The target is a STAS domain-containing protein from an unclassified Nonomuraea.

Target sequence: MQLSVRLVPVGDTTLVIALAGELDPTTGPVLAAFLDPLPHSRVKYVVVAAGDLWFCDLNGLHQLAATHQAMQAKGGHLAVAEARPPLCRLIELMTEHARTAIPVFATMPDALADTDVEIYEATTPIRPVPRHLPRLRGARFPRTARKSHDR

Starting binder: GEVELEFRLENSASASKVFSELIDEYEDDPELREEFSEGAKEFEKAFKNTKVTIELEFDEEADEEESIASARLLVEYLLEVFPSMARRAAAAQ

The two are predicted to dock like this:
Amino acid sequence: MQLSVRLVPVGDTTLVIALAGELDPTTGPVLAAFLDPLPHSRVKYVVVAAGDLWFCDLNGLHQLAATHQAMQAKGGHLAVAEARPPLCRLIELMTEHARTAIPVFATMPDALADTDVEIYEATTPIRPVPRHLPRLRGARFPRTARKSHDR
Amino acid sequence: GEVELEFRLENSASASKVFSELIDEYEDDPELREEFSEGAKEFEKAFKNTKVTIELEFDEEADEEESIASARLLVEYLLEVFPSMARRAAAAQ
């Protein structure tokens, strides 16, 4: 009944979308809103981190497949990483019946290795599967103007 | 079940304030900043009865140039997400 969406831009053309919770008719429109801009964006590679995605209905899967096809039109792809067994089976069935083959990877590092990410040389945010990725919070500074925002 | 949209950023600032700071830091454009602020407001209204947690993260160890590029990508992307979310929320009601 909840959907958590985390956005992690990686490099110039890769976007990680980590999904946690449930994709159903109530939350599907939220996912759709995040997917709608992708065909017209600079993003070529989408990695959906699905390790905490407990439920995904067929409409949710079709949205991912449509986005995958849009990324392929740009020379990229959408991949699903760390999917739980029910989602893996749904993707397998879709591949068999609709000839749409979304790449599935067991781990985030494997999924990112199949993209244009050049951040390997620094610190890959997925390379210990971080829940501690830096944010504006990590760069937060005390602010004195209108005390309601950080520097 | 019921879904409640909850917009959550890494700090305690509201979504509109964080997006304004991103714009101010990486693009000095008052019109873009106002557009972001209005988009975040509509986002919160559109999903008031639907709970969704949205979190934004950046790579702490990226250098300054990479951080600016990532922030710009995210800003440009979110500018299109907010109106789409408002449309999708309205259609779902």

All structures and binding outcomes here are computed predictions, and none was tested experimentally.

## Candidate 1

The binder with E21A + Y77D was predicted to be a much weaker hit than the reference, then the starting design. Y77, in the binder's third helix, had rested against target L7, L15, F34, P37 and L38 and hydrogen-bonded to the F34 backbone, while E21 had no lasting contact. No reliable pose emerged. Putting a short, charged aspartate on that hydrophobic patch was the likelier cause.

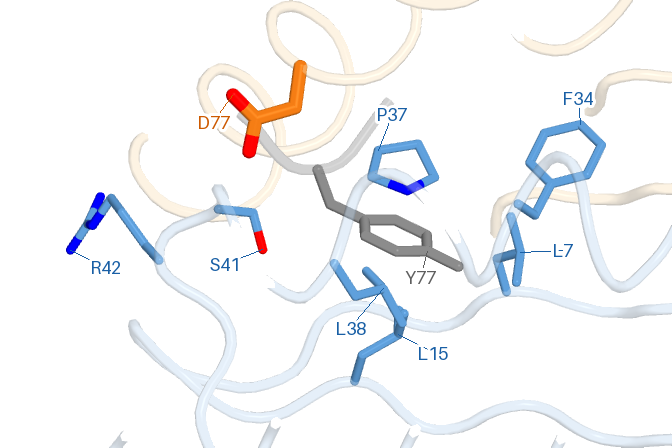
Y77D near target L7, L15, F34, P37 and L38, with the old side chain gray, the new one orange and target residues blue. Each close-up shows one of several predicted models, with close polar atoms joined by dashes; the description keeps to bonds found in a majority of the models.

## Candidate 2

Carrying D59S + E80L, the binder was greatly improved in predicted binding. In the third helix, E80 had touched only target P37, whereas leucine also reached H40 and S41, plausibly because a nonpolar side chain suited that proline-centered surface. Loop position 59 only grazed the target either way. The pose also moved, bringing binder F43 onto target V30 and A33, so credit could not be assigned cleanly. Both substitutions entered the reference.

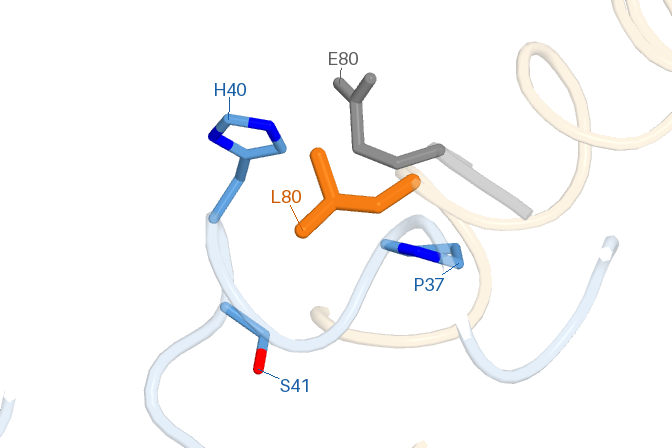
E80L near target P37, H40 and S41, with the old binder laid onto the new pose.

## Candidate 3

Checked in silico, I54V + S84R looked like a large downgrade. I54, on the binder's second strand, had touched target V5 and F34, but the smaller valine kept only F34. In the third helix, arginine stayed against target P37 but lost serine's hydrogen bond to the A33 backbone. Either loss could have mattered.

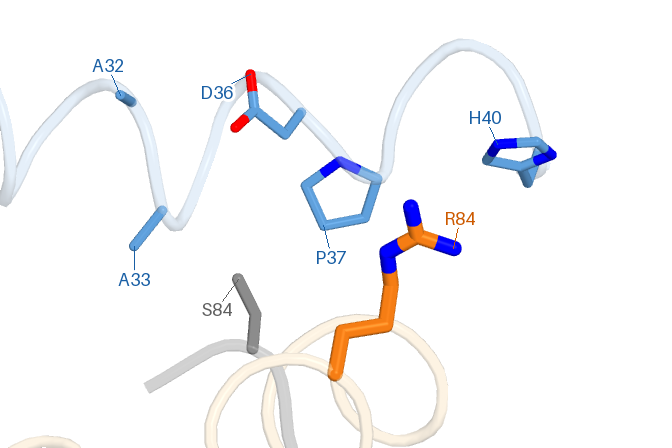
S84R near target A32, A33, D36, P37 and H40.

## Candidate 4

K51R + F82I was predicted to be detrimental to binding. On the binder's second strand, arginine kept the charge, but the backbone pairing shifted from target Q2 and L3 to M1 and L3. In the third helix, isoleucine lost the contact F82 had made with target F141. The two effects could not be separated.

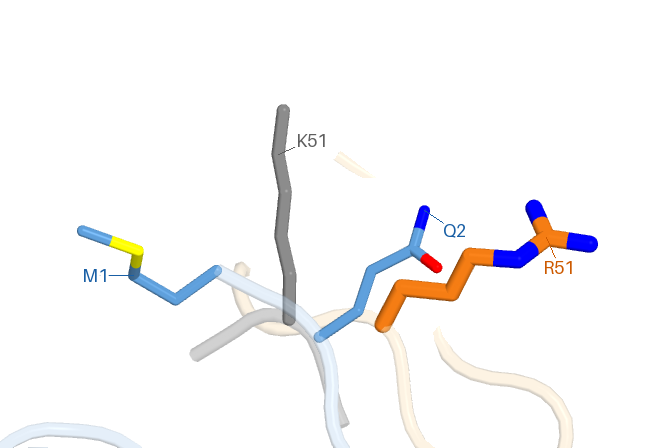
K51R near target M1 and Q2.

## Candidate 5

The binder with S20R + L80A was a weaker predicted hit than the reference. Position 20, in the first helix, made no stable target contact in either form. Alanine at 80 kept target P37 but gave up H40 and S41, which suggested that leucine's reach mattered as well as its lack of charge.

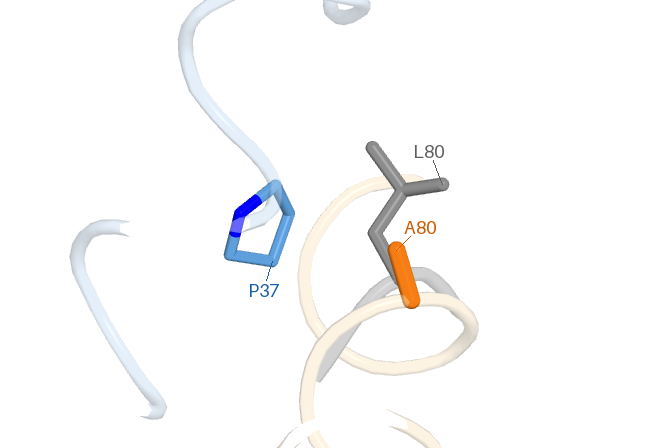
L80A near target P37, with the old binder laid onto the new pose.

## Candidate 6

With T50L + K51D, modelled binding improved over the reference. D51 kept the backbone pairing with target Q2 and L3 and added a hydrogen bond to the M1 backbone, a plausible job for a short hydrogen-bond acceptor. In the adjoining loop, L50 retained target T26 but lost threonine's contacts with T27 and V30. Binder S70 also gained a hydrogen bond to the target's P9 backbone as the pose shifted. Neither substitution was isolated, and both joined the reference.

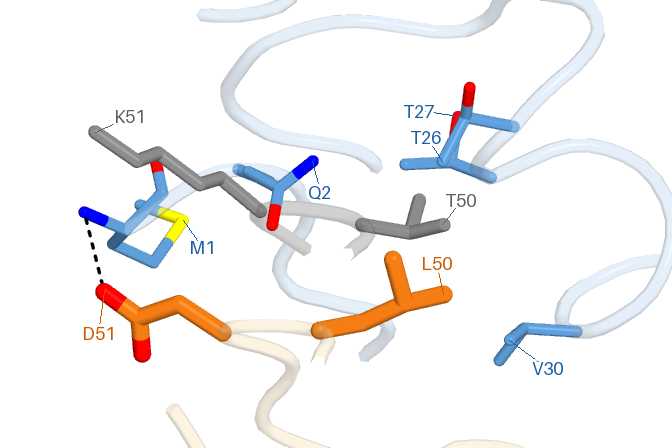
T50L + K51D near target M1, Q2, T26, T27 and V30.

## Candidate 7

In simulation, E57V + S70H looked like a downgrade. Valine preserved the binder strand's pairing with target L7 and touched V8 and V129, but could not replace glutamate's salt bridge to R6. In the third helix, histidine kept serine's hydrogen bonds to the target's P9 and G11 backbone and added contact with V10 and G11. The missing salt bridge was one plausible cost.

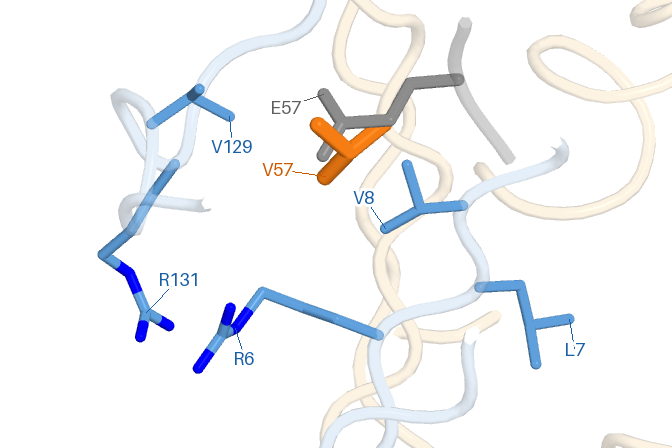
E57V near target R6, L7, V8, V129 and R131.

## Candidate 8

A62R + S70H was expected to hurt binding. Binder loop residue A62 had sat against target Y120, while arginine merely brushed I119. H70 lay against target P9, V10 and G11, this time without the backbone hydrogen bonds. Neighboring binder A69 lost target G11 and D12, so the ring may have crowded this loop.

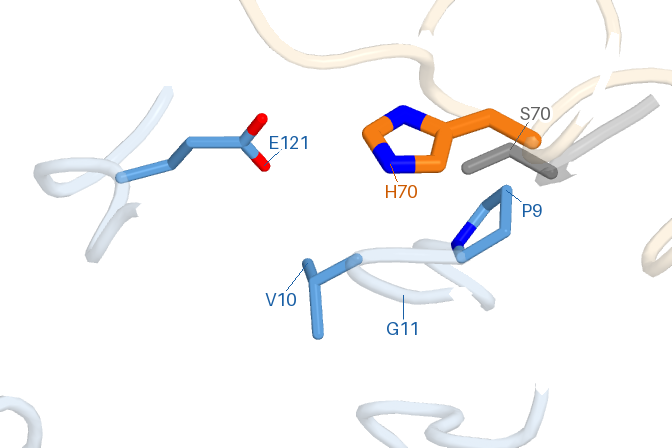
S70H near target P9, V10, G11 and E121.

## Candidate 9

The binder with D51L + E55Y came out as a far weaker predicted hit than the reference. Both positions lay on the pairing strand. Leucine lost D51's hydrogen bonds to target M1, Q2 and L3. Tyrosine kept the pairing with target V5 and L7 and touched R6 and V129, but gave up the R6 salt bridge. The strand appeared to depend on polar interactions that extra hydrophobic bulk did not replace.

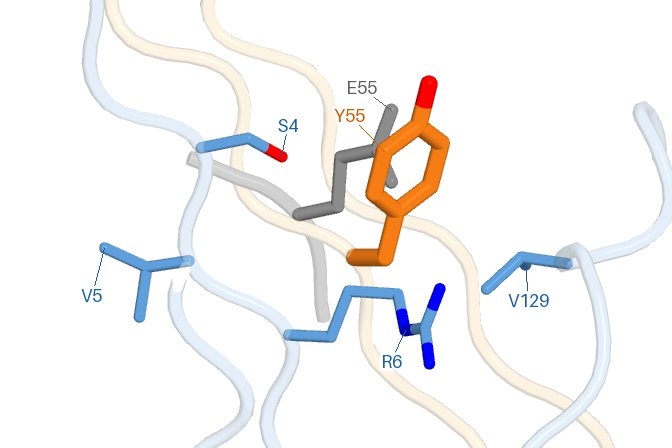
E55Y near target S4, V5, R6 and V129, with the old binder laid onto the new pose.

## Candidate 10

Carrying S12G + S70H, the binder was impaired in computed binding. Loop position 12 had no persistent target contact before or after. H70 kept the hydrogen bonds to target P9 and G11, yet binder A69 lost target G11 and D12, and binder L73 lost P9. Histidine had now accompanied a decline with different partners, suggesting that it disturbed the seating of the helix, although it was never tested alone.

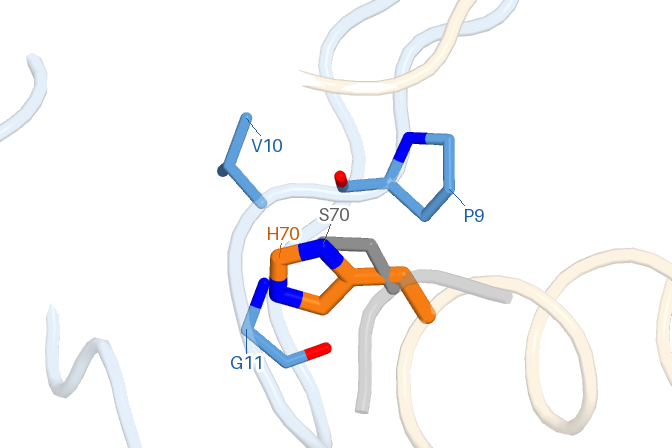
S70H near target P9, V10 and G11, with the old binder laid onto the new pose.

## Candidate 11

Once modelled, I23L + S84R looked like a downgrade. I23, in the first helix, had only skimmed target P142, so leucine had little contact to lose. R84 again kept target P37 while losing the hydrogen bond to A33, and binder L80 slipped off P37. A small hydroxyl side chain seemed to fit better where these helices met.

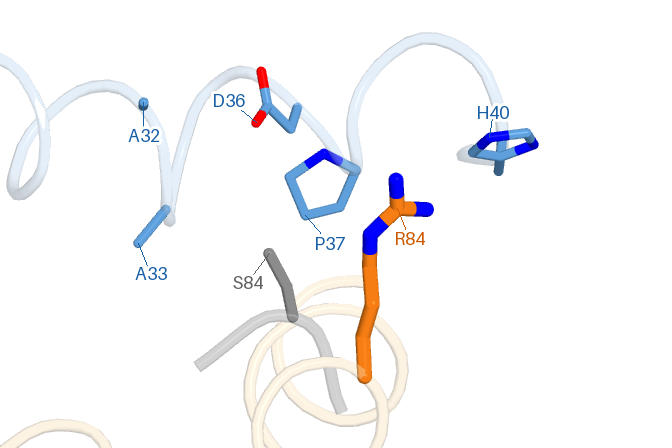
S84R near target A32, A33, D36, P37 and H40.

## Candidate 12

E57H + E76R was predicted to be strongly detrimental. Histidine lost the binder strand's salt bridge to target R6 and its backbone pairing with L7. In the third helix, E76 had formed a salt bridge with target R42, whereas arginine held no lasting contact, probably reflecting charge repulsion. Both substitutions removed an acidic partner from a target arginine.

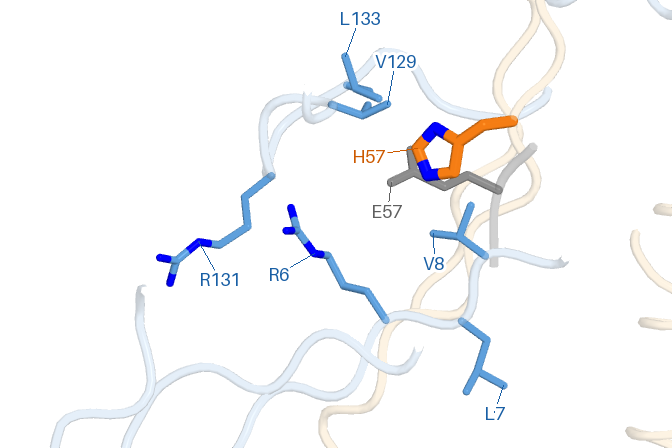
E57H near target R6, L7, V8, V129, R131 and L133.

## Candidate 13

The binder with L5F + R88K was a weaker hit than the reference in the prediction. F5, on the first strand, gained only a glancing touch on target L136. R88, late in the third helix, had lain against target A32 and A33 and formed a salt bridge with D36. Lysine kept none of this, suggesting that arginine's longer reach and broad guanidinium group mattered beyond charge.

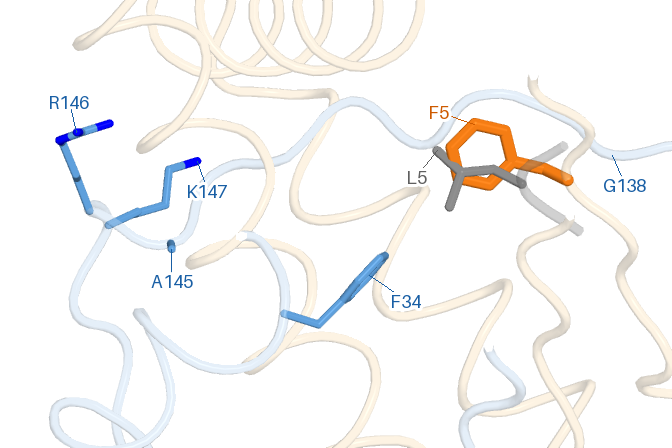
L5F near target F34, G138, A145, R146 and K147.

## Candidate 14

With L74Q + L80I, predicted binding was severely impaired, and no dependable pose was found. In the third helix, L74 had touched target P9, and L80 had covered P37, H40 and S41. Glutamine made a hydrophobic position polar, and β-branched isoleucine generally suits helices less well than leucine. Either could have contributed.

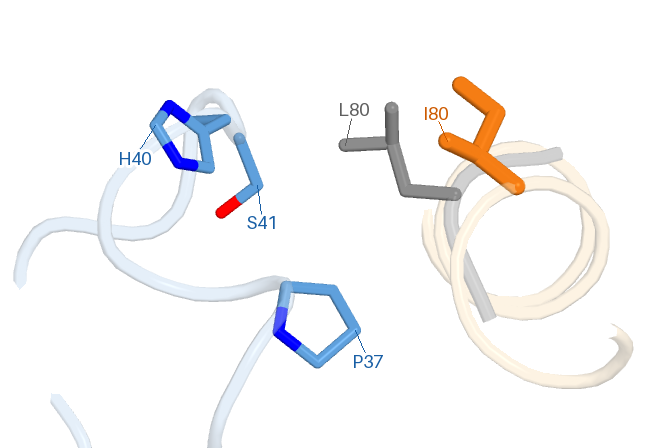
L80I near target P37, H40 and S41, with the variant laid onto the earlier design's pose.

## Candidate 15

Evaluated computationally, K48R + F82W looked like a major downgrade, with no trustworthy pose. Binder loop residue K48 had made no stable target contact, and F82 in the third helix had only grazed target T144. Those contacts did not explain the result, though tryptophan may have strained the binder's own packing.

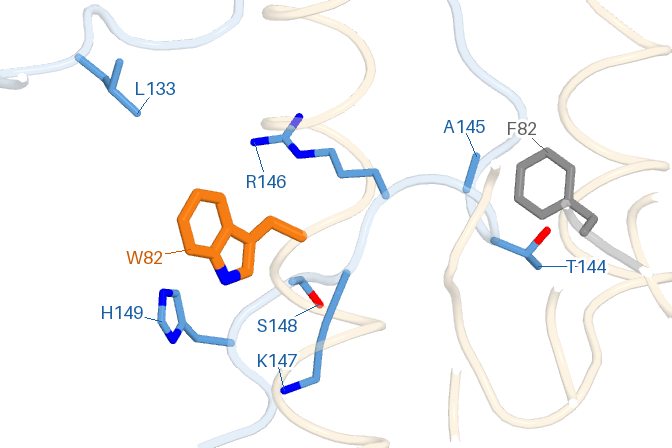
F82W near target L133 and T144 through H149, with the variant laid onto the earlier design's pose.

## Candidate 16

V52I + L56I was predicted to weaken binding. On the pairing strand, I52 touched target V30 as valine had, but I56 only brushed target L7, against which leucine had packed. Binder D51 also lost its backbone pairing with target L3. Side-chain shape, and not just hydrophobicity, seemed to matter along this strand.

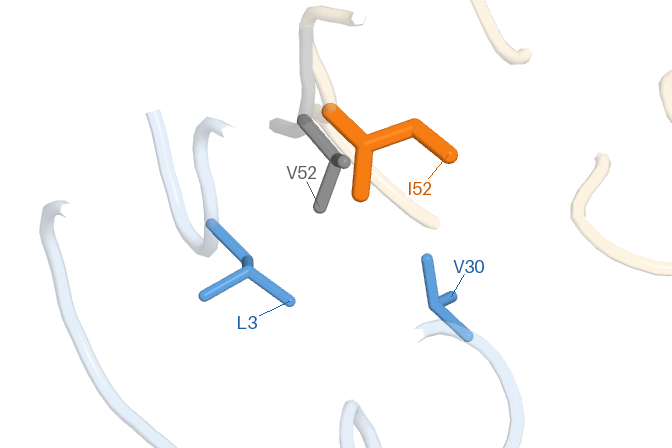
V52I near target L3 and V30.

## The resulting design

The best design was candidate 6, which carried T50L + K51D + D59S + E80L and was predicted to bind far better than the start.

Final binder: GEVELEFRLENSASASKVFSELIDEYEDDPELREEFSEGAKEFEKAFKNLDVTIELEFSEEADEEESIASARLLVEYLLLVFPSMARRAAAAQ

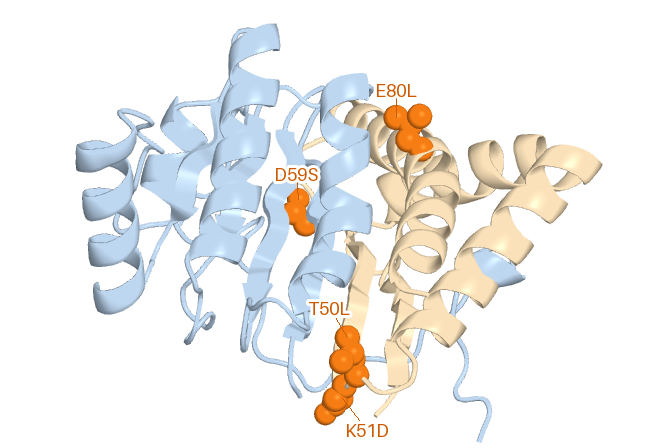
The final complex, with the target pale blue, the binder pale orange and side chains that differ from the start as orange spheres.

The predictions favored a binder strand, positions 51 to 58, paired with the target's N-terminal strand. Its preferred side chains were aspartate at 51 near target M1, glutamates at 55 and 57 facing target R6, and closely fitting hydrophobic V52, I54 and L56 against target V30, F34 and L7.

In the binder's third helix, they favored tyrosine at 77 on the hydrophobic patch around target L15 and L38, with leucines at 74 and 80 against target P9 and P37. Small serines at 70 and 84 hydrogen-bonded to the target backbone, while binder E76 and R88 complemented target R42 and D36.

The changes to avoid appeared to be charge on the hydrophobic patch, bulk in place of those serines, lost salt bridges and reshaped hydrophobic side chains on the strand. Because substitutions came in pairs, each of these preferences remains an inference.